# A Nanobody Interface on a Thioredoxin-like Fold Domain

The target is a thioredoxin-like fold domain-containing protein from Salipaludibacillus, and the binder is a nanobody.

Target sequence: MDVKIYINSTINSKLFEKRVSDVMDQLGLQAEFISVDHSKASSQHPFYTPALYIDGNLISSGKVLSKEEILKCFL

Starting binder sequence: DVQLVESGGGLVQPGGSLRLSCAASESIDPSVWMAWYRQGPGEQRELVAVITDDGITVYADSVKGRFTISRDNAKNMVYLLMSNLRPEDTAVYYCNRLAGTPWGQGTQVTVSS

Modelled complex:
């Protein structure tokens, strides 16, 4: 399972990073956290941070998902 | 190693209810998220419900609105209240920490008309 999180230095990205980390710790999974410049957020990756990809599929962009919403992505 | 013993399964008619129990051999770490899983005949084990350390509950879409997970850390217990049961809920049900090992024996739930 491939989990990628695209984040910047904003408070919203830091909150999202913390929530994803908590969920990943409980699942025993690792996520790749990728710092992005918005101009480098290409057509491959919709473009507002924070963004969540699972197995190459965009799940969320530009939203700070709750722990419940993040966990549901793995049910 | 904490041992988990599931109980409360049985044969029930469609639309019926059951309450499953999970007894831990030792105190369950209150910071650990606990879960129920199930495995139907010829199927892979699937996650059914999770309860977080702060009491938030999350359910698989197939059981949402019908099942309720709860925990009682003082009694070292986790519960699954199942209502409006359907034949597709037939499975062996397992309790564990989220993504935990090893698995207990589980408790069989059979929903049959």
């Amino acid at each position: 399972m491939d989990v990628k999180i695209y984040i910047n230095s904003t408070i919203n990205s830091k909150l999202f990073e913390k929530r994803v980390s908590d969920v990943m710790d409980q699942l025993g999974l690792q996520a790749e956290f990728i710092s992005v410049d918005h101009s480098k957020a290409s057509s491959q990756h919709p473009f507002y941070t924070p963004a969540l990809y699972i197995d190459g599929n965009l799940i969320s962009s530009g939203k700070v998902l709750s722990k419940e919403e993040i966990l549901k992505c793995f049910l | 190693d904490v041992q988990l013993v599931e109980s409360g399964g049985g044969l029930v008619q469609p639309g019926g209810s059951l309450r499953l129990s999970c007894a831990a051999s030792e105190s369950i770490d209150p910071s650990v998220w606990m879960a129920w899983y199930r495995q139907g005949p010829g199927e892979q084990r699937e996650l059914v419900a999770v309860i977080t350390d702060d009491g938030i509950t999350v359910y698989a879409d197939s059981v949402k609105g019908r099942f309720t997970i709860s925990r009682d850390n003082a009694k070292n217990m986790v519960y699954l209240l199942m209502s409006n049961l359907r034949p597709e809920d037939t499975a062996v049900y397992y309790c564990n920490r989220l993504a935990g090992t090893p698995w207990g024996q589980g408790t069989q739930v059979t929903v049959s008309s």

Structures and binding outcomes alike were computed here: each design was judged on the interface in its predicted structure, and nothing was measured. Residues are numbered sequentially along each chain as shown.

## CDR1 beside Q26 and L71

The first round made two substitutions in the binder's CDR1: S to D at position 31 and W to Y at position 33. In the starting design, S31 made a backbone hydrogen bond to the target's Q26. W33 made another and also laid its large ring against V23, Q26, K67 and L71, all on helices of the target.

The variant with both substitutions was predicted to gain affinity, and it became the template. Both backbone bonds to Q26 remained, while Y33 now packed against Q26 and L71 only. Elsewhere, the binder's T52 and I56 came to rest on K67, D53 formed a salt bridge with that same lysine, and V50 lost its contact with L71. The new pairing of an acid with a lysine is a plausible source of the gain, but the two substitutions were made together and neither can be given the credit.

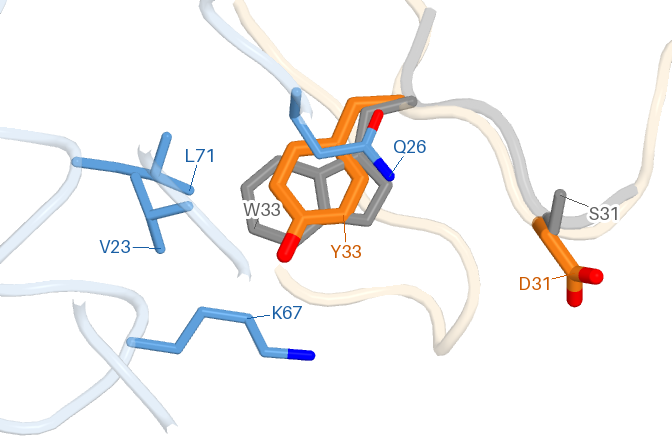
Close-up of W to Y at position 33 and S to D at position 31, with the old side chains in gray, the new ones in orange and the target's V23, Q26, K67 and L71 in blue. Throughout, dashed lines are the polar contacts of just the one model drawn; the text follows the consensus of the predictions, so the two can differ.

The next round paired Y to H at position 33 with T to N at position 52. Y33 held Q26 through its backbone and packed its ring on Q26 and L71. T52, in CDR2, lay against the aliphatic part of K67.

Introduced into the binder together, these substitutions gave a predicted affinity that was severely compromised, so the template stayed as it was. The model no longer settled on a reliable arrangement of the two proteins, which leaves no new contacts to compare. Histidine has a smaller, more polar ring than tyrosine and may have packed less well against L71, but this pair alone could not show which change did the harm.

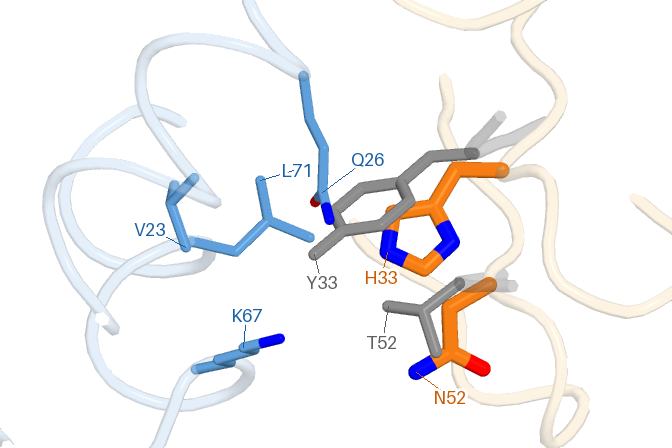
Close-up of Y to H at position 33 and T to N at position 52, with the target's V23, Q26, K67 and L71.

The following round made only one of those changes, Y to H at position 33, and left T52 in place with its contact to K67. The residue replaced was the same tyrosine, with its backbone bond to Q26 and its ring on Q26 and L71.

With H33 in the sequence, predicted affinity was far lower, and the template was kept. Again no dependable binding pose emerged. The histidine was therefore enough by itself to cause a large predicted loss, which fits the idea that this site needs tyrosine's larger ring. What N52 contributed in the previous round remains unknown.

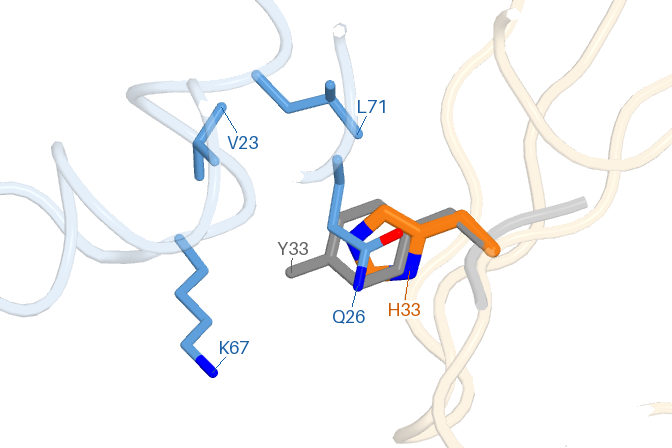
Close-up of Y to H at position 33, with the target's V23, Q26, K67 and L71.

## CDR1 and CDR3 around Q26 and L27

This round combined D to S at position 31 with A to S at position 99. D31 touched the target through its backbone bond to Q26. A99, in CDR3, rested its small methyl group on L27.

Regarding the target, the double variant was predicted to be about as good a binder as the template, which was not replaced. S31 kept the backbone bond and S99 still lay against L27. A backbone bond does not depend directly on the side chain, which may be why the loss of the acid at position 31 made little difference. Serine is also nearly as small as alanine, so position 99 changed little in bulk.

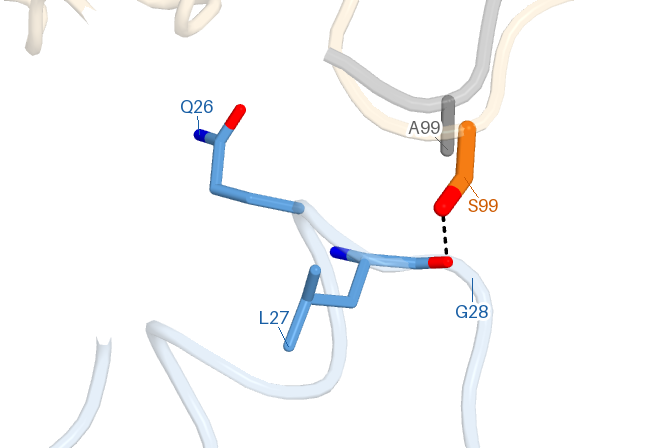
Close-up of A to S at position 99, with the target's Q26, L27 and G28.

## CDR2 beside K67

Here the substitution was T to R at position 52. T52 is a small, uncharged CDR2 residue, and it packed against the target's K67.

The T52R variant of the binder was predicted to lose a great deal of affinity, and the template stood. No trustworthy pose was found, so the new contacts cannot be read. The likely reason is charge: arginine is positive, and it was placed where the threonine had been touching a positive lysine.

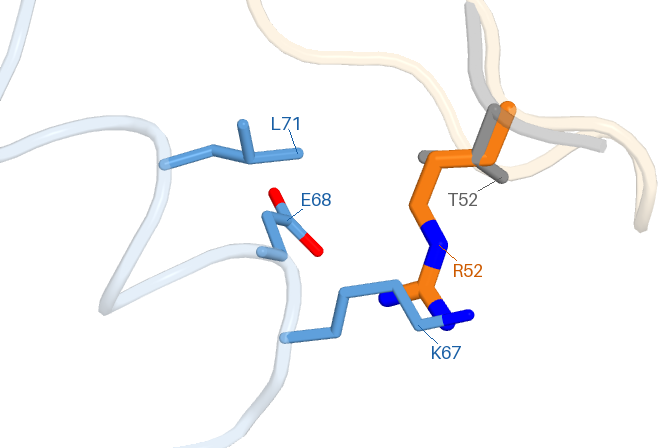
Close-up of T to R at position 52, the variant laid onto the earlier design's pose, with the target's K67, E68 and L71.

A gentler change followed in the same loop: I to V at position 56. I56 lay across K67 and E68, neighbors on one of the target's helices.

Introduced into the binder, V56 gave a predicted affinity that was conserved, and the template did not change. The valine still packed on E68 but no longer reached K67. Valine is one carbon shorter than isoleucine and just as greasy, which fits a small loss of contact with little predicted consequence.

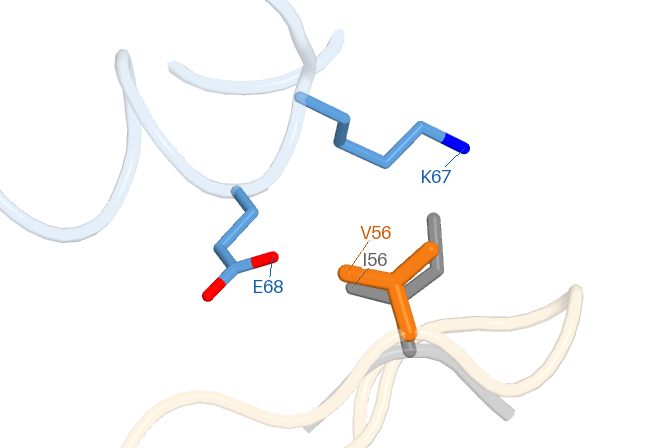
Close-up of I to V at position 56, with the target's K67 and E68.

## Position 33 at the center of CDR1

Attention returned to position 33 with Y to D. The tyrosine's contacts were as before: a backbone bond to Q26, and its ring on Q26 and L71.

With D33 in the sequence, predicted affinity was far lower, so the template was retained. The model gave no convincing pose. Aspartate is small, charged and has no ring, and it probably offered L71 little to pack against.

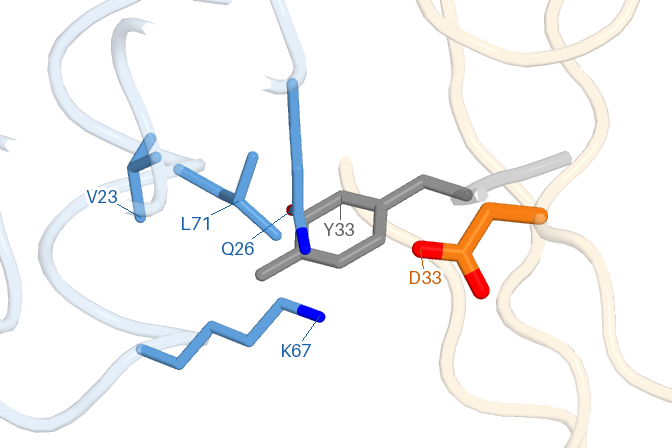
Close-up of Y to D at position 33, with the target's V23, Q26, K67 and L71.

The next substitution at this site was Y to N. Asparagine is close to aspartate in size but carries no charge, so it tested the same place on the Q26 and L71 surface without the acid.

Regarding the target, the Y33N variant was predicted to be a far worse binder than the template, which stayed in place. Once more the two proteins found no reliable arrangement. Since the neutral residue fared as badly as the acid, charge alone is unlikely to be the trouble; the missing aromatic ring is the simpler explanation.

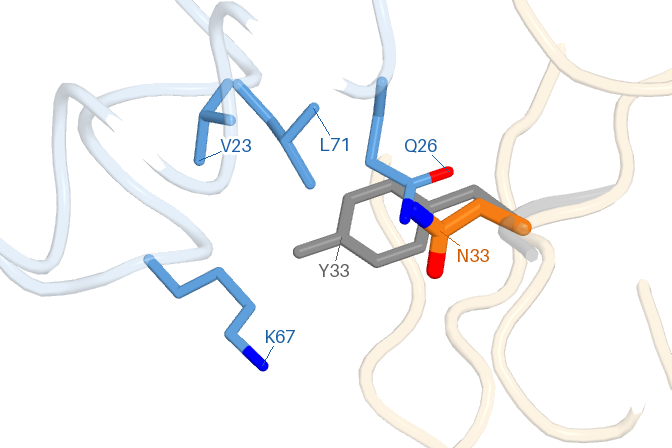
Close-up of Y to N at position 33, the variant laid onto the earlier design's pose, with the target's V23, Q26, K67 and L71.

## CDR3 beside L27

This round turned to CDR3 with L to A at position 98. L98 was a bulky, greasy residue packed on the target's Q26 and L27.

The L98A variant of the binder was predicted to gain affinity, and it became the new template. A98 kept only the contact with L27. Its neighbor A99 stopped packing on L27 but formed a backbone-to-backbone hydrogen bond with Q26. In CDR2, V50 now met L75, while I56 let go of K67. One reading is that the smaller side chain let CDR3 settle where its backbone could bond to Q26, a gain that outweighed the lost packing.

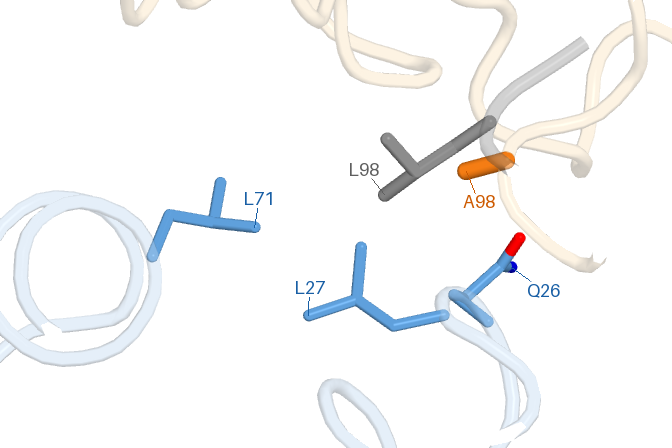
Close-up of L to A at position 98, with the target's Q26, L27 and L71.

Next came V to L at position 32 together with A to K at position 98. V32, in CDR1, only grazed Q26, and A98 packed on L27.

Introduced into the binder, this pair gave a predicted affinity that was compromised, and the template was kept. L32 still only brushed Q26. K98 formed a salt bridge with D25, as a lysine near an aspartate can, but the backbone bond between A99 and Q26 disappeared. The new ion pair may not have paid for that loss, although the part played by L32 cannot be separated out.

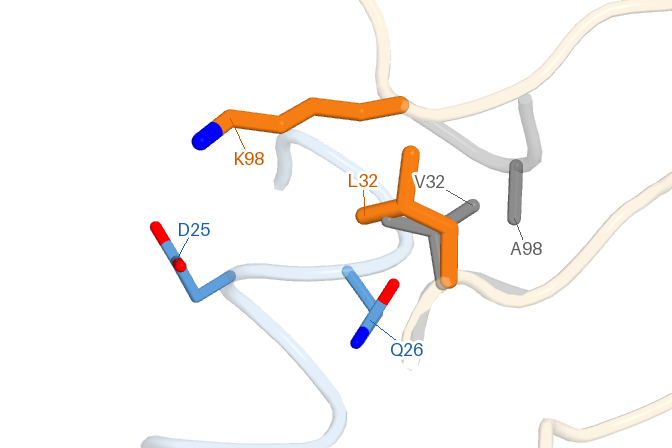
Close-up of A to K at position 98 and V to L at position 32, the old binder laid onto the new pose, with the target's D25 and Q26.

## The edges of CDR1 and CDR2

The change in this round was D to H at position 31. D31 still met the target through its backbone bond to Q26.

With H31 in the sequence, predicted affinity was essentially unchanged, and the template stayed. The backbone bond was still there. This fits the earlier round in which serine stood at this position: the contact belongs to the backbone, and the side chain seems to matter little.

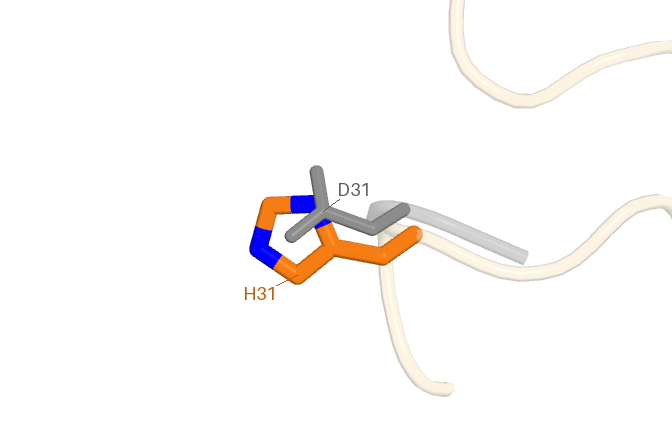
Close-up of D to H at position 31, where no target residue is close enough to be drawn.

At the far end of CDR2, V to Q was made at position 58. V58 packed on L71, K72 and L75, a patch that is greasy apart from the lysine.

Regarding the target, the V58Q variant was predicted to be a worse binder than the template, which was not replaced. Q58 touched the same target residues, and I56 regained its contact with K67. The binder's K64 also no longer sat close to the like-charged K72, which ought to help if anything. The list of contacts therefore does not explain the loss. The likelier cause is their quality, since a polar amide suits leucines less well than valine does.

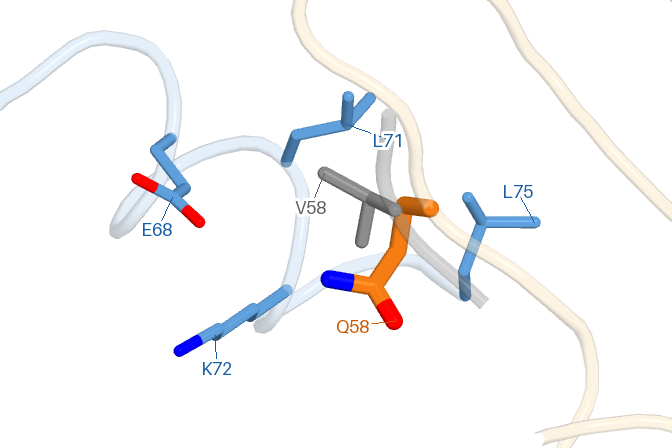
Close-up of V to Q at position 58, with the target's E68, L71, K72 and L75.

## CDR1 against the Q26 helix

Y to H at position 33 was then made again, this time in a template that carried A98. Y33 still held Q26 through its backbone and packed on Q26 and L71.

The Y33H variant of the binder was again predicted to lose affinity heavily, and the template was kept. As before, no credible pose came out. The smaller CDR3 residue had not made histidine acceptable, so the demand at position 33 appears not to depend on what stands at position 98.

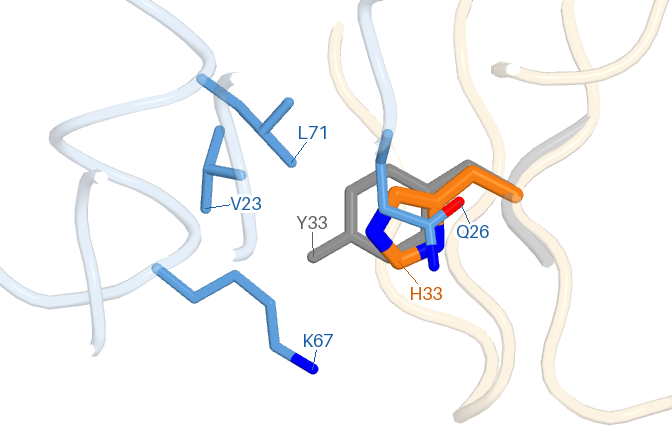
Close-up of Y to H at position 33, the variant laid onto the earlier design's pose, with the target's V23, Q26, K67 and L71.

The neighboring residue was changed next, V to G at position 32. V32 made only marginal contact with Q26.

Introduced into the binder, G32 gave a predicted affinity that was compromised, and the template stood. The marginal contact with Q26 was still present, so the contacts do not account for the drop. Glycine makes a backbone more flexible, and a looser CDR1 is one possible cause.

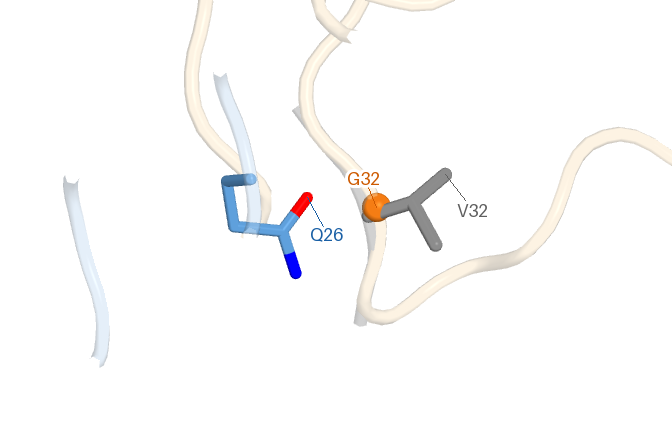
Close-up of V to G at position 32, with the target's Q26.

The same position then received V to I, which adds one carbon to a side chain that only skimmed Q26.

With I32 in the sequence, predicted affinity was about the same, and the template did not change. I32 touched Q26 as lightly as valine had. I56 regained its contact with K67, with no visible benefit. At a position so lightly engaged, a little extra greasy bulk seems to count for little.

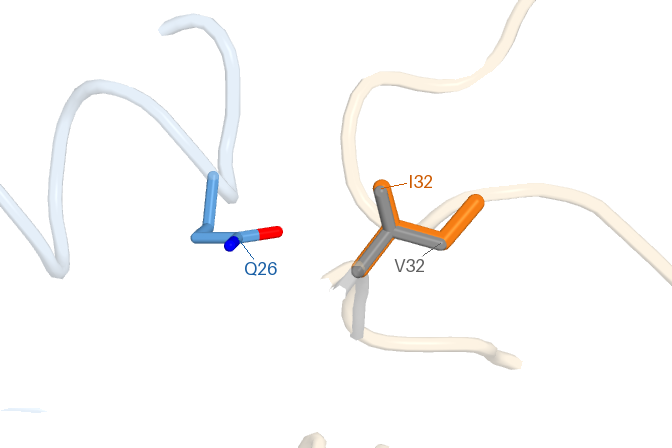
Close-up of V to I at position 32, with the target's Q26.

A polar residue followed at this site: V to N at position 32, again replacing a valine at the margin of the contact with Q26.

Regarding the target, the V32N variant was predicted to be about as good a binder as the template, which remained. N32 also just touched Q26. Greasy and polar side chains were thus both tolerated here, as might be expected where the target is hardly touched.

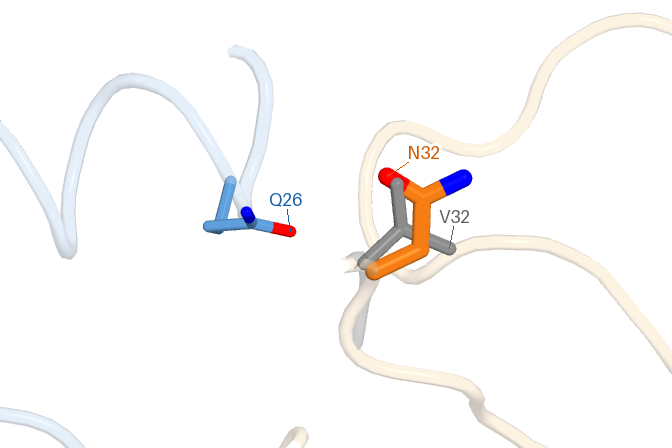
Close-up of V to N at position 32, with the target's Q26.

## The far side of CDR3

This round made T to G at position 101, near the end of CDR3. T101 had no lasting contact with the target.

The T101G variant of the binder was predicted to gain affinity, and it became the template. G101 made no lasting contact either. The change showed up nearby: A99 now packed on L27, while A98 drew back to a marginal touch. Glycine's flexibility may have let the loop place A99 better, though the contacts offer only indirect support for this.

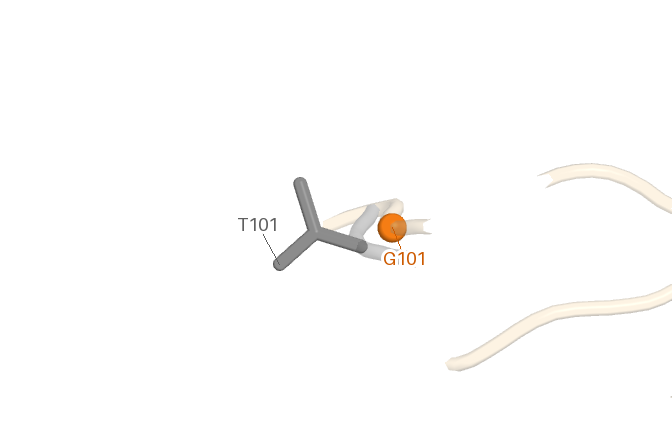
Close-up of T to G at position 101, where no target residue is close enough to be drawn.

## Paired changes across the loops

V to S at position 32 was next combined with D to Q at position 54. V32 still only grazed Q26. D54, in CDR2, formed a salt bridge with K67.

Introduced into the binder, the pair gave a predicted affinity that was compromised, and the template was kept. S32 touched Q26 as faintly as before, but Q54 made no lasting contact, and the neighboring D53 lost its own salt bridge with K67. V50 gained packing on L71. Glutamine is neutral and cannot replace an acid's charge beside a lysine, which probably explains part of the loss, though the effect of S32 was not isolated.

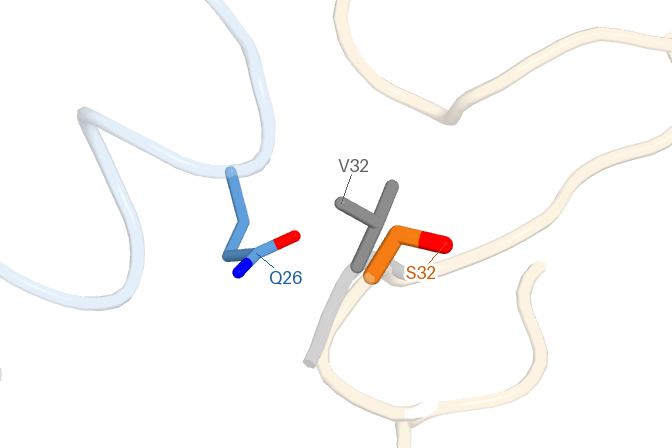
Close-up of V to S at position 32, with the target's Q26.

The next pair was Y to W at position 33 and A to L at position 98, which brought back the starting design's residues at both sites. Y33 held Q26 through its backbone and packed on Q26 and L71, and A98 barely met Q26 and L27.

With W33 and L98 in the sequence, predicted affinity was far lower, and the template stayed. Yet the packing had grown: W33 reached V23, Q26, K67 and L71 and kept its backbone bond, L98 lay on Q26 and L27, and V50 gained L71. The one recorded loss was the salt bridge between D53 and K67. That loss may have contributed, but the contacts do not explain so large a drop, and the two substitutions cannot be told apart.

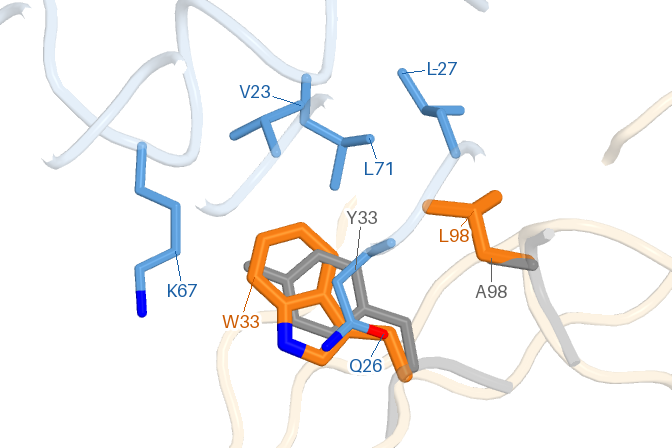
Close-up of Y to W at position 33 and A to L at position 98, with the target's V23, Q26, L27, K67 and L71.

The best design overall was therefore the template set by T to G at position 101. It carried D31, Y33, A98 and G101, and it was predicted to bind far better than the starting design, through an interface modelled with moderate confidence.

Final binder sequence: DVQLVESGGGLVQPGGSLRLSCAASESIDPDVYMAWYRQGPGEQRELVAVITDDGITVYADSVKGRFTISRDNAKNMVYLLMSNLRPEDTAVYYCNRAAGGPWGQGTQVTVSS

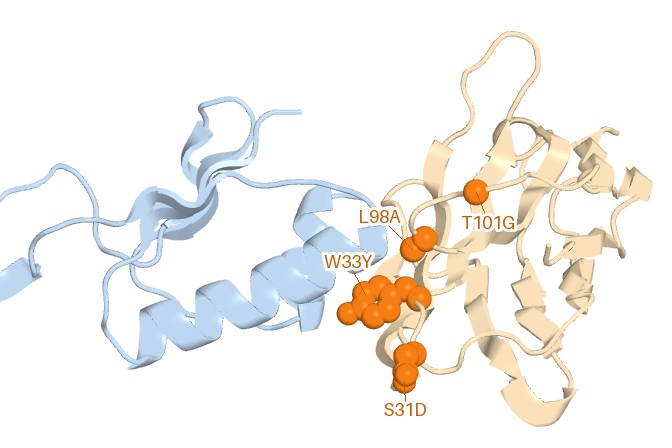
The whole final complex, with the target in pale blue, the binder in pale orange and the side chains that differ from the start shown as orange spheres.

## What this target wants from a binder

The predictions favor a binder that places tyrosine at position 33, against Q26 and L71. Histidine, aspartate and asparagine each brought a large predicted loss there. Tryptophan served in the starting design, but returning to it together with L98 was strongly disfavored.

Around K67, they favor acids and small neutral residues. D53 and D54 both paired with this lysine in the best design, and the variant that lost both pairings was predicted to be worse, though it also carried S32. Arginine at position 52 is to be avoided. At position 56, isoleucine and valine served equally well.

Toward L71 and L75, position 58 should stay greasy, since glutamine was predicted to weaken binding. V50 and the framework residue L47 also packed on L75 in the best design, but neither was varied.

In CDR3, the predictions favor small residues: alanine over leucine at position 98, alanine or serine at position 99, and glycine over threonine at position 101. Lysine at position 98 reached D25, but came with a predicted loss in a paired change.

Positions 31 and 32 leave more freedom. The first bonds to Q26 through its backbone and accepted serine, aspartate or histidine. The second accepted valine, isoleucine or asparagine, while glycine was predicted to cost affinity. The broader lesson is that more contact did not reliably mean a better prediction: a well-placed backbone and suitable charges beside K67 appeared to matter more than bulk.